# Mutating an antibody Fv against a DUF3574 protein

The target was a DUF3574 domain-containing protein from Beijerinckiaceae, possibly just one domain of it. Its site was mostly helical, with a few loop residues alongside.

Target: MMGHNGSALVCPSQTRPMAKIELLFGAQRRNSVPVSDEEWETFLATEVTPRFPDGLTVLTGYGQWRDGAGRLIKETSRLLLIWYSPEAGDTRIEVIRTAYKASFGQESVLRADGAPACVSF

Starting Fv: VH: EVQLVQSGAEVKKPGASVKVSCKASGYDFKKSLLYWVRQAPGQGLEWIGEIYVASGRTNFNEKFKSRATLTVDTSTSTAYLELSSLRSEDTAVYYCARRFFEGYWGQGTLVTVSS VL: DIQMTQSPSSLSASVGDRVTITCKASQNIEFAVAWFQQKPGKAPKGLIYSAIILESGVPSRFSGSGSGTDFTLTISSLQPEDFATYYCQQWGYNGITFGQGTKVEIK

Backbone model:
Amino acid sequence: MMGHNGSALVCPSQTRPMAKIELLFGAQRRNSVPVSDEEWETFLATEVTPRFPDGLTVLTGYGQWRDGAGRLIKETSRLLLIWYSPEAGDTRIEVIRTAYKASFGQESVLRADGAPACVSF
Amino acid sequence: EVQLVQSGAEVKKPGASVKVSCKASGYDFKKSLLYWVRQAPGQGLEWIGEIYVASGRTNFNEKFKSRATLTVDTSTSTAYLELSSLRSEDTAVYYCARRFFEGYWGQGTLVTVSS
Amino acid sequence: DIQMTQSPSSLSASVGDRVTITCKASQNIEFAVAWFQQKPGKAPKGLIYSAIILESGVPSRFSGSGSGTDFTLTISSLQPEDFATYYCQQWGYNGITFGQGTKVEIK
């Protein structure tokens, strides 16, 4: 990973610098049943895997959020974790976030970019 | 190879119903969202509704909600659109299509509604 | 409902021309747009999905751009097989809406 001012991370032999991205997907929908495991798996297969075919990890848990109307929402949440090499002008993450919000009527998908790290597979 | 193959042309009288089938092959049918669109002669594309194959959950264009039914049969990998109370303005080519990654379309089914 | 306003409704062009078709959404839909090509008597064929991503097997002369409310399909050098009608589609909020279509005709 490189900023405009030079090298950010020098990795030991047999590792390489990669970015980590975490996305949190809430399952609750206004006026509908929650996003089911089947609907989630369809979304993953069609909108995520094609953009990150080399690997990804999903963890299922629950989360708590305040919605746009100020109400506290408690729901099943899915954490998508991907190690990848960003390209200049990379929009893959934003396209995934848009697709989830559009497909399931969600207000947001939390995005947390981690610091680059040295990764070996 | 992904294919969506639709049933043949239909001729109907006003007030009748029509059921169009869409048989899928070449991919995991249960991991898909299918939608239906129609196109009247010389006109643009009009969305009718969609169905999540695994759950059976549907969403409809309000214009069609009272007359349209979407179903699936996972054992035959086939989706169905049924449209009731047909009128002459329902004359159109009806398409099934797969949503999202590599959005394939069926070949279309002409439904003609005439007295 | 989200409305998609496509322009122009038709255009005449020659082989080799750069062609630009626009689509405007009635509200912010981020990247939730696809572009389709339809030839007479045929089903539509996907060209671009998520506003900017080229579908498999689609020639690189096709490109999509935009996000939010304003979207563009560009054909960098029009070929004889590109004379067709083009539709934008939103697949975001509450179902699917199509633009009215743009017929690209030979000059």
């Amino acid at each position: 990973m490189m900023g405009h001012n030079g090298s950010a991370l020098v990795c030991p032999s047999q590792t390489r610098p990669m970015a980590k991205i975490e996305l949190l997907f809430g399952a609750q929908r206004r006026n509908s049943v929650p996003v089911s495991d089947e609907e989630w798996e369809t979304f993953l297969a069609t909108e995520v895997t094609p953009r990150f075919p080399d690997g990804l990890t999903v963890l299922t848990g629950y989360g708590q959020w305040r919605d746009g109307a100020g109400r506290l929402i408690k729901e099943t949440s899915r954490l998508l974790l991907i190690w990848y090499s960003p390209e200049a002008g990379d929009t893959r993450i934003e396209v995934i976030r848009t697709a989830y919000k559009a497909s399931f009527g969600q207000e947001s998908v939390l995005r947390a970019d981690g610091a680059p790290a040295c990764v070996s597979f | 190879e992904v294919q969506l193959v639709q049933s043949g042309a239909e001729v109907k009288k006003p007030g009748a119903s029509v059921k169009v089938s869409c048989k899928a092959s070449g991919y995991d049918f249960k991991k898909s969202l299918l939608y239906w669109v129609r196109q009247a002669p010389g006109q643009g594309l009009e969305w009718i509704g969609e169905i999540y194959v695994a759950s059976g959950r549907t969403n409809f264009n309000e214009k069609f909600k009272s007359r349209a039914t979407l179903t699936v049969d996972t054992s035959t990998s086939t989706a169905y659109l049924e449209l009731s109370s047909l009128r002459s303005e329902d004359t159109a080519v009806y398409y099934c299509a797969r949503r999202f990654f590599e959005g394939y379309w069926g070949q279309g089914t002409l439904v003609t509604v005439s007295s | 409902d989200i409305q998609m306003t496509q322009s122009p409704s038709s255009l005449s062009a020659s082989v080799g021309d750069r062609v630009t078709i626009t689509c405007k959404a009635s509200q912010n839909i981020e990247f939730a747009v696809a572009w389709f090509q339809q030839k007479p008597g045929k089903a539509p064929k996907g060209l671009i999905y998520s506003a900017i991503i080229l579908e498999s097997g689609v020639p690189s002369r096709f490109s999509g751009s935009g996000s939010g409310t304003d979207f563009t399909l560009t054909i960098s050098s029009l070929q004889p097989e590109d004379f067709a009608t083009y539709y934008c589609q939103q697949w975001g909020y509450n179902g699917i809406t199509f633009g009215q279509g743009t017929k690209v005709e030979i000059k």

One helical stretch of the site included Glu38, Glu39, Thr42, Thr46 and Glu47, and another ran from Thr91 to Phe104. H: and L: mark the antibody's heavy and light chains, each numbered sequentially, and unprefixed residues are the target's. All structures and binding outcomes here are computational predictions, not experimental measurements. Each variant was made from, and compared with, the best design so far, called the template.

## 1. H:Phe100→Leu and H:Phe101→Ile

In CDR-H3, H:Phe100 lay against Thr46, Glu47 and Ser103, while H:Phe101 only grazed Thr46, Glu47 and Pro50. The calculation strongly disfavored this pair, and the Fv could not be placed reliably. Both replacements were hydrophobic but lacked a flat ring, which probably mattered more at the better-engaged position 100.

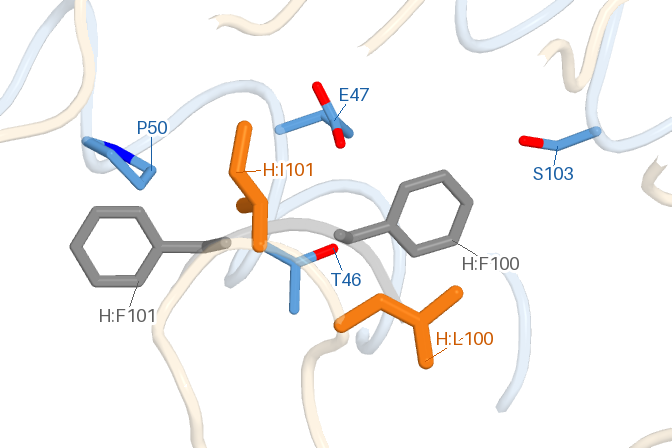
H:Phe100→Leu and H:Phe101→Ile laid onto the template's pose near Thr46, Glu47, Pro50 and Ser103, with old side chains gray, new ones orange and target residues blue. Only one of the repeated predictions is pictured each time, with dashes for its possible hydrogen bonds; the discussion ignores those that don't recur across predictions.

## 2. H:Tyr52→Gly and H:Phe100→Met

H:Tyr52 in CDR-H2 rested on Glu39 and Phe104, and H:Phe100 covered its patch around Thr46. Computed binding fell steeply, leaving no trustworthy pose. Glycine removed a whole side chain and methionine traded a rigid ring for a flexible chain, so either could have cost packing.

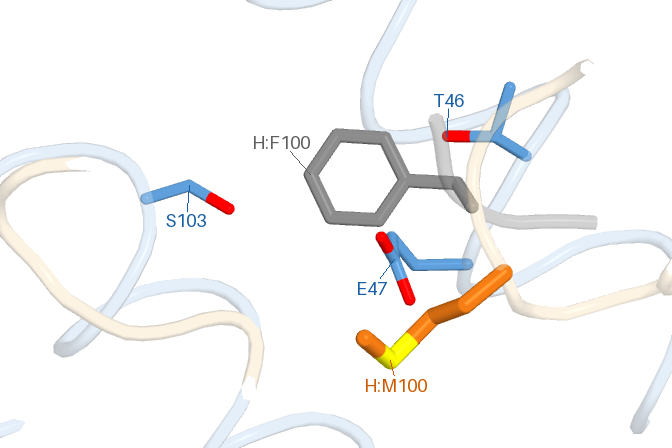
H:Phe100→Met beside Thr46, Glu47 and Ser103.

## 3. H:Phe101→Ile and L:Tyr49→Thr

H:Phe101 was peripheral, and the framework residue L:Tyr49 only brushed Glu47 and Arg51. The variant ranked about level with the template, which was kept. H:Ile101 skimmed Thr46 and L:Thr49 skimmed Arg51. Neither ring seemed essential in this template, pointing to H:Phe100→Leu as the likelier problem in variant 1.

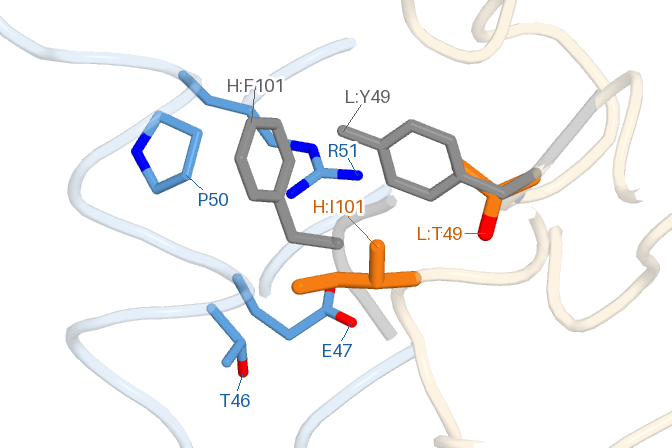
H:Phe101→Ile and L:Tyr49→Thr with Thr46, Glu47, Pro50 and Arg51.

## 4. H:Arg57→His and L:Tyr93→Trp

H:Arg57 in CDR-H2 formed a salt bridge with Glu39 but sat near the like-charged Arg29. L:Tyr93 in CDR-L3 hardly reached Ala102. This variant came out ahead in the prediction and became the template.

L:Trp93 settled against Ala102 and Gly105, with a backbone-to-backbone hydrogen bond to Ala102. H:His57 made only light contact with Arg29, Ser32 and Glu39, while H:Ser55 gained a hydrogen bond to Glu39 and L:Phe31 reached Thr91. The larger ring, relief of charge repulsion, or both may have outweighed the lost salt bridge.

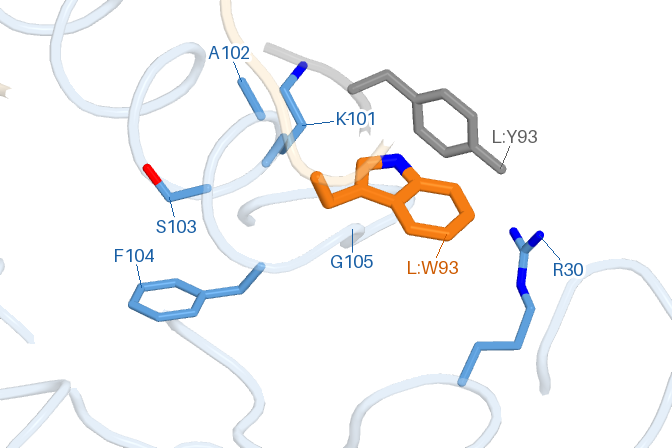
L:Tyr93→Trp beside Arg30 and the stretch from Lys101 to Gly105.

## 5. L:Glu30→Tyr and L:Trp93→Phe

L:Glu30 in CDR-L1 hydrogen-bonded to Thr98 and formed a salt bridge with Lys101, and L:Trp93 covered Ala102 and Gly105. The variant was predicted to bind far worse, with no dependable placement. Tyrosine could not supply the negative charge and phenylalanine offered less surface, so both were plausible causes.

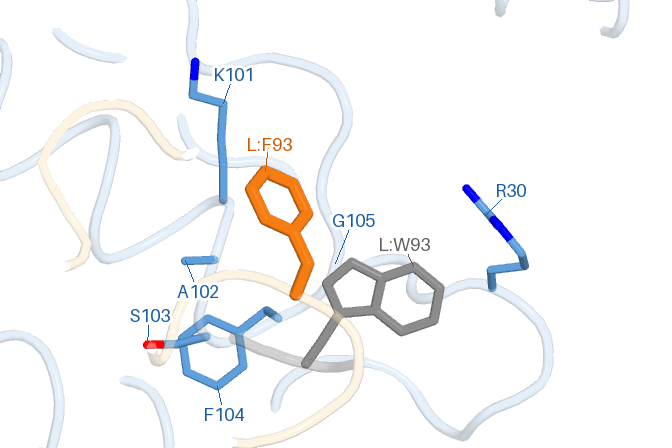
L:Trp93→Phe laid onto the template's pose near Arg30 and Lys101 through Gly105.

## 6. L:Glu30→Pro and L:Ser50→Arg

L:Glu30 engaged Thr98 and Lys101, while the small L:Ser50 in CDR-L2 sat against Val95. This pair ranked far worse, and its binding mode was unresolved. Proline could make neither of glutamate's polar interactions, and a long, charged arginine may have fitted poorly against valine.

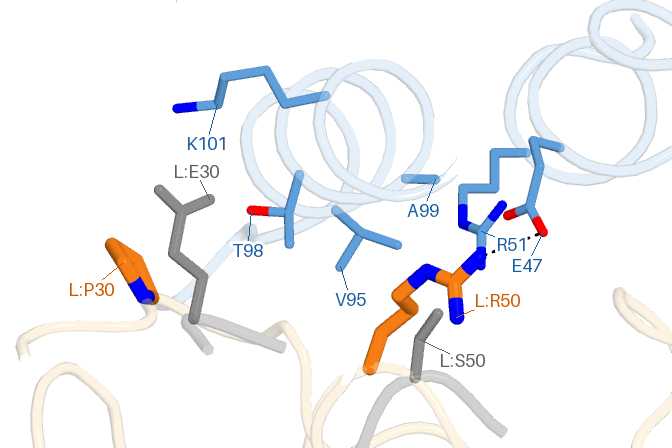
L:Ser50→Arg and L:Glu30→Pro among Glu47, Arg51, Val95, Thr98, Ala99 and Lys101.

## 7. H:Phe100→Tyr and L:Ile52→Thr

H:Phe100 contacted Thr46 and Glu47, and L:Ile52 in CDR-L2 leaned on Thr91. Computed binding went down. H:Tyr100 kept the ring's contacts and added a hydrogen bond to Ser103, and L:Tyr49 met Arg51, but L:Thr52 nearly lost Thr91. Reduced nonpolar contact, or the cost of burying a hydroxyl, may have outweighed the new bond.

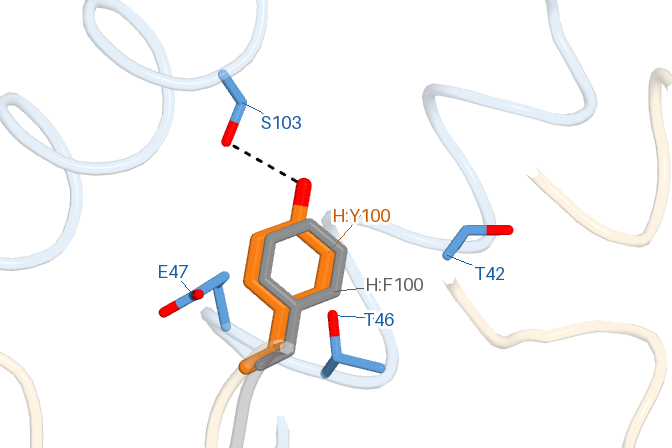
H:Phe100→Tyr with Thr42, Thr46, Glu47 and Ser103.

## 8. H:Phe100→Leu and L:Tyr49→Arg

Both original rings touched Glu47, and in this template L:Tyr49 also hydrogen-bonded to it. The variant fell far behind in the prediction and gave no credible pose. Arginine might have paired with Glu47, but Arg51 was nearby to repel it. Losing the ring at H:100 was again a suspect.

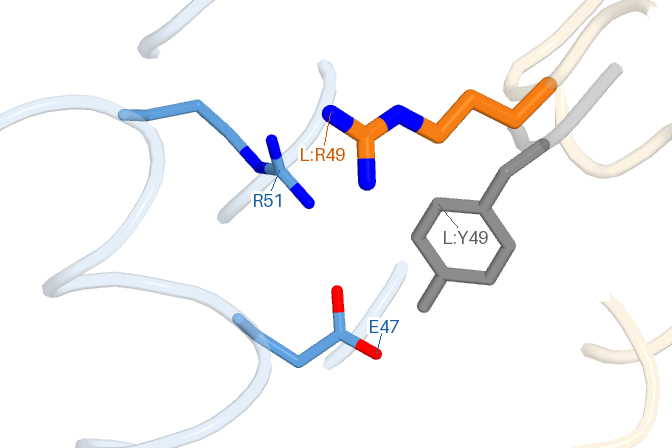
L:Tyr49→Arg laid onto the template's pose beside Glu47 and Arg51.

## 9. H:Arg99→Gly and L:Glu30→Leu

H:Arg99 in CDR-H3 just reached Ser103, and L:Glu30 held Thr98 and Lys101. The calculation heavily disfavored the variant and could not settle on a pose. Leucine was near glutamate in size but had no charge to offer Lys101, while glycine may have loosened CDR-H3.

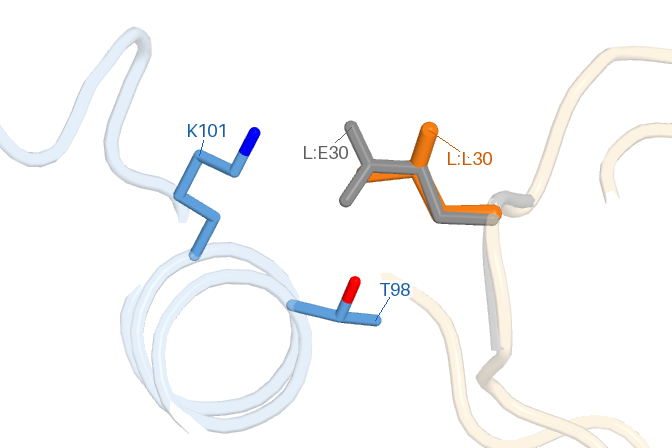
L:Glu30→Leu laid onto the template's pose next to Thr98 and Lys101.

## 10. H:Tyr52→Trp and H:Phe101→Thr

H:Tyr52 lay on Glu39 and Phe104, and H:Phe101 now rested on Pro50. Computed binding went up, and both mutations entered the template.

H:Trp52 kept tyrosine's partners and added Thr42, whereas H:Thr101 had no persistent contact. L:Trp93 gained contact with Lys101 and exchanged its backbone bond with Ala102 for a hydrogen bond to the Gln106 backbone. A broader ring spanning both helices was a plausible explanation, though it was never tested alone.

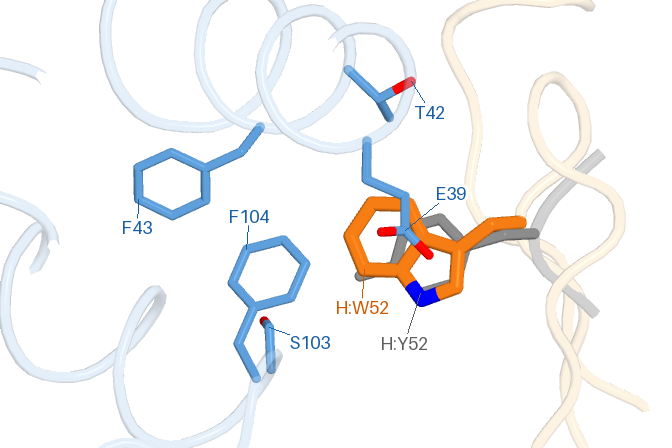
H:Tyr52→Trp among Glu39, Thr42, Phe43, Ser103 and Phe104.

## 11. L:Ile53→Leu and L:Trp91→Phe

L:Ile53 in CDR-L2 touched Val95, and L:Trp91 in CDR-L3 covered Ala99 and Ala102. Predicted binding was essentially unchanged, so the template stayed. L:Leu53 contacted Arg51 instead, and L:Phe91 only grazed Ala102. L:Trp93 gained Thr98 but let go of Lys101, Gly105 and Gln106. The contacts did not clearly explain why these losses were tolerated.

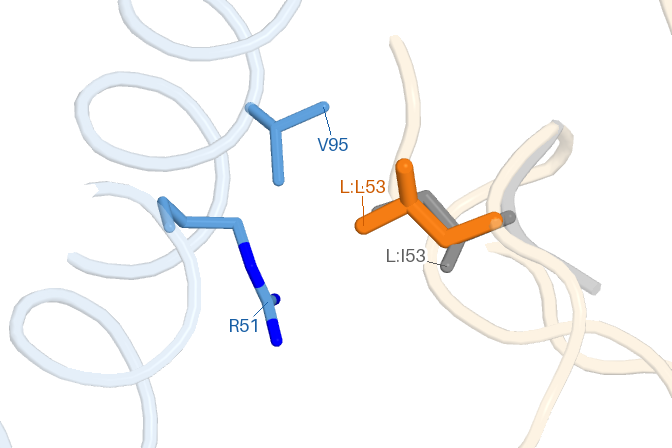
L:Ile53→Leu with Arg51 and Val95.

## 12. H:Leu33→Phe and H:Arg99→Lys

H:Leu33 in CDR-H1 was in faint contact with Thr42, as was H:Arg99 with Ala102 and Ser103. The variant ranked much worse and had no reliable pose. Such light contacts did not account for that. The phenylalanine may have crowded its neighbors, or arginine may have supported the loop in a way lysine could not.

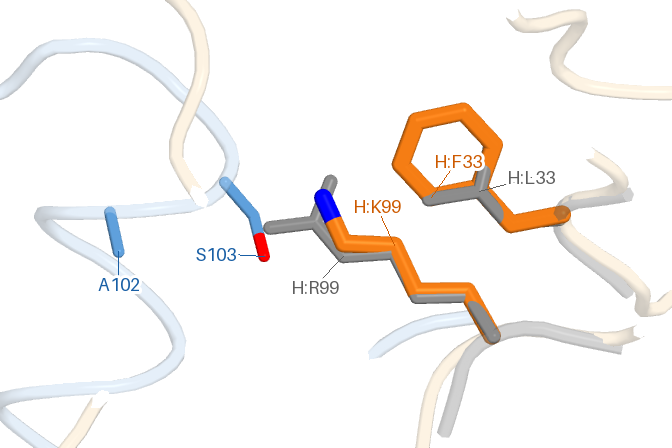
H:Leu33→Phe and H:Arg99→Lys, shown with Ala102 and Ser103.

## 13. H:Ser55→Pro and L:Gly92→Pro

H:Ser55 in CDR-H2 hydrogen-bonded to Glu39, while L:Gly92 in CDR-L3 brushed Ala102. The prolines came out behind in the prediction. H:Pro55 only skimmed Glu38 and Glu39, and L:Pro92 stayed marginal. L:Tyr49 reached Arg51, but L:Trp93 lost its bond to Gln106. The missing serine hydroxyl and stiffer loop backbones could both have contributed.

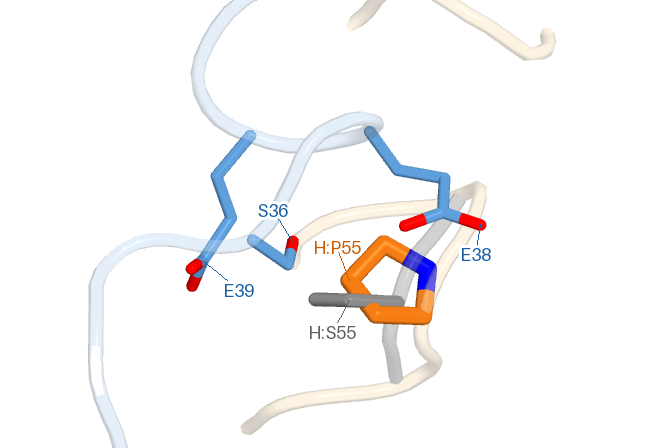
H:Ser55→Pro near Ser36, Glu38 and Glu39.

## 14. L:Phe31→Leu and L:Asn94→Gly

L:Phe31 in CDR-L1 spread across Thr91, Glu94, Val95 and Thr98, whereas L:Asn94 in CDR-L3 had no lasting partner. The calculation favored this variant, which became the template.

L:Leu31 kept all but Thr91, and L:Gly94 stayed clear of the target. L:Trp93 recovered its backbone bond with Ala102 while giving up Gly105 and Gln106. Leucine may have fitted the helix more comfortably, or glycine may have let CDR-L3 relax.

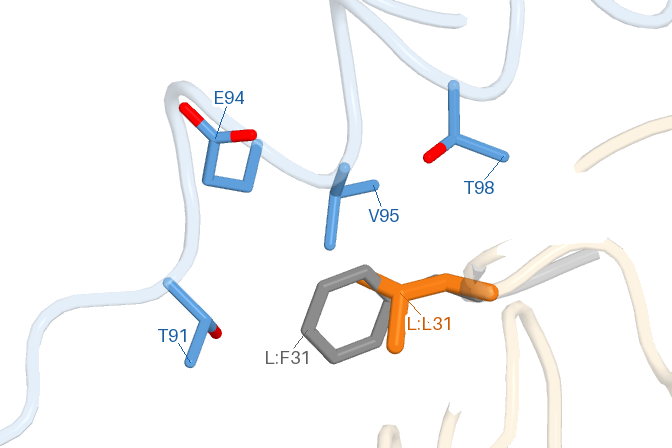
L:Phe31→Leu against Thr91, Glu94, Val95 and Thr98.

## 15. L:Glu30→Pro and L:Gly92→Val

L:Glu30 still bonded to Thr98 and Lys101, and L:Gly92 lay at the edge of Ala102. Computed binding dropped sharply. L:Pro30 merely grazed Thr98 and Ala102, and its neighbor L:Leu31 came away from Glu94, Val95 and Thr98. L:Val92 added no real contact, although L:Trp93 regained Gly105. This suggested that the glutamate helped hold CDR-L1 on the helix, but valine may have shared the blame.

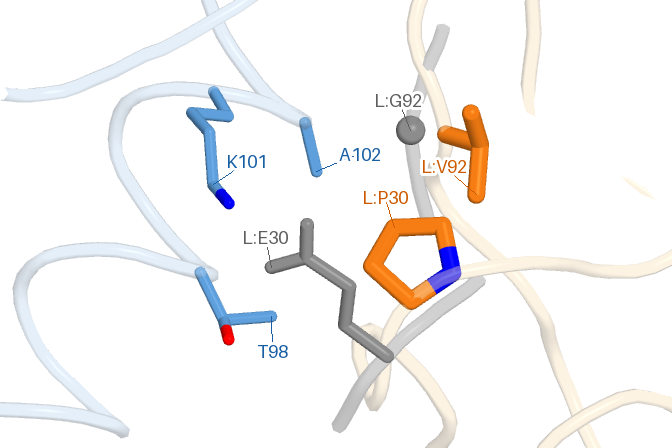
L:Glu30→Pro and L:Gly92→Val with Thr98, Lys101 and Ala102.

## 16. L:Trp91→Phe and L:Gly92→Ser

L:Trp91 lay over Ala99 and Ala102, with L:Gly92 just touching the latter. The variant was predicted to bind worse. L:Phe91 held only Ala102, and L:Ser92 remained peripheral. L:Trp93 traded Lys101 for Phe104 and Gly105, and H:Trp52 reached Ser103, but H:Lys31 lost Ala45 and L:Glu30 sat less snugly on Thr98. Since L:Trp91→Phe had been tolerated in variant 11, the serine was the stronger suspect, though the template and partner mutation differed.

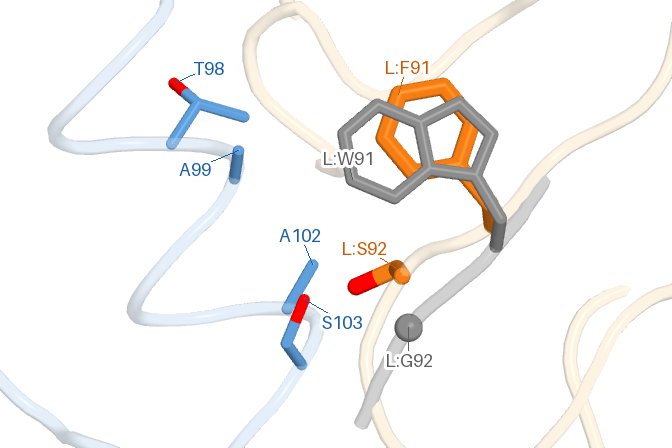
L:Trp91→Phe and L:Gly92→Ser near Thr98, Ala99, Ala102 and Ser103.

## The resulting design

Variant 14 was the best overall. It carried H:Tyr52→Trp, H:Arg57→His, H:Phe101→Thr, L:Phe31→Leu, L:Tyr93→Trp and L:Asn94→Gly, and was predicted to bind far better than the start, with moderate confidence in the modelled interface.

Final Fv: VH: EVQLVQSGAEVKKPGASVKVSCKASGYDFKKSLLYWVRQAPGQGLEWIGEIWVASGHTNFNEKFKSRATLTVDTSTSTAYLELSSLRSEDTAVYYCARRFTEGYWGQGTLVTVSS VL: DIQMTQSPSSLSASVGDRVTITCKASQNIELAVAWFQQKPGKAPKGLIYSAIILESGVPSRFSGSGSGTDFTLTISSLQPEDFATYYCQQWGWGGITFGQGTKVEIK

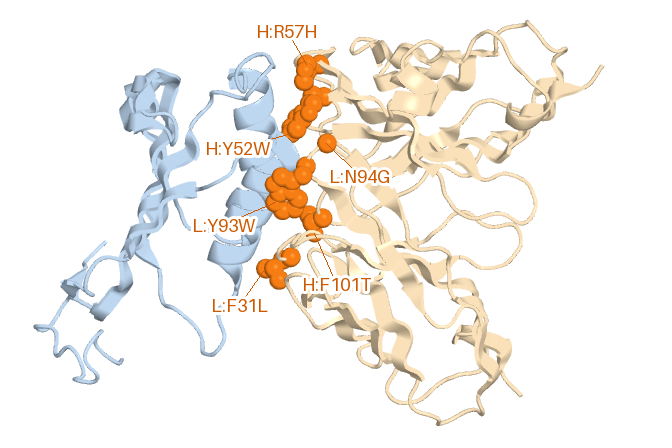
The final complex, with the target pale blue, the Fv pale orange and side chains that differ from the start as orange spheres.

## What this target wanted

Mutations always came in pairs, so preferences at single positions were inferences. On the heavy chain, the predictions favored large aromatics: H:Trp52 across Glu39, Thr42 and Phe104, and H:Phe100 on Thr46, Glu47 and Ser103. They also favored neutral polar partners for Glu39, namely H:Ser55 and H:His57, the latter hydrogen-bonding to it in the final model.

On the light chain, they favored the acidic L:Glu30 facing Thr98 and Lys101, aliphatic side chains at L:31, L:52 and L:53 along Thr91 to Thr98, and L:Trp93 over Lys101 and Ala102. L:Trp91 covered the neighboring alanines, though phenylalanine was tolerated there once, and H:101 needed no ring.

The changes to avoid were replacements of L:Glu30, H:Phe100, H:Arg99 or L:Gly92, since every variant containing one ranked worse. Arginine at L:49 or L:50 also appeared only in strongly disfavored variants.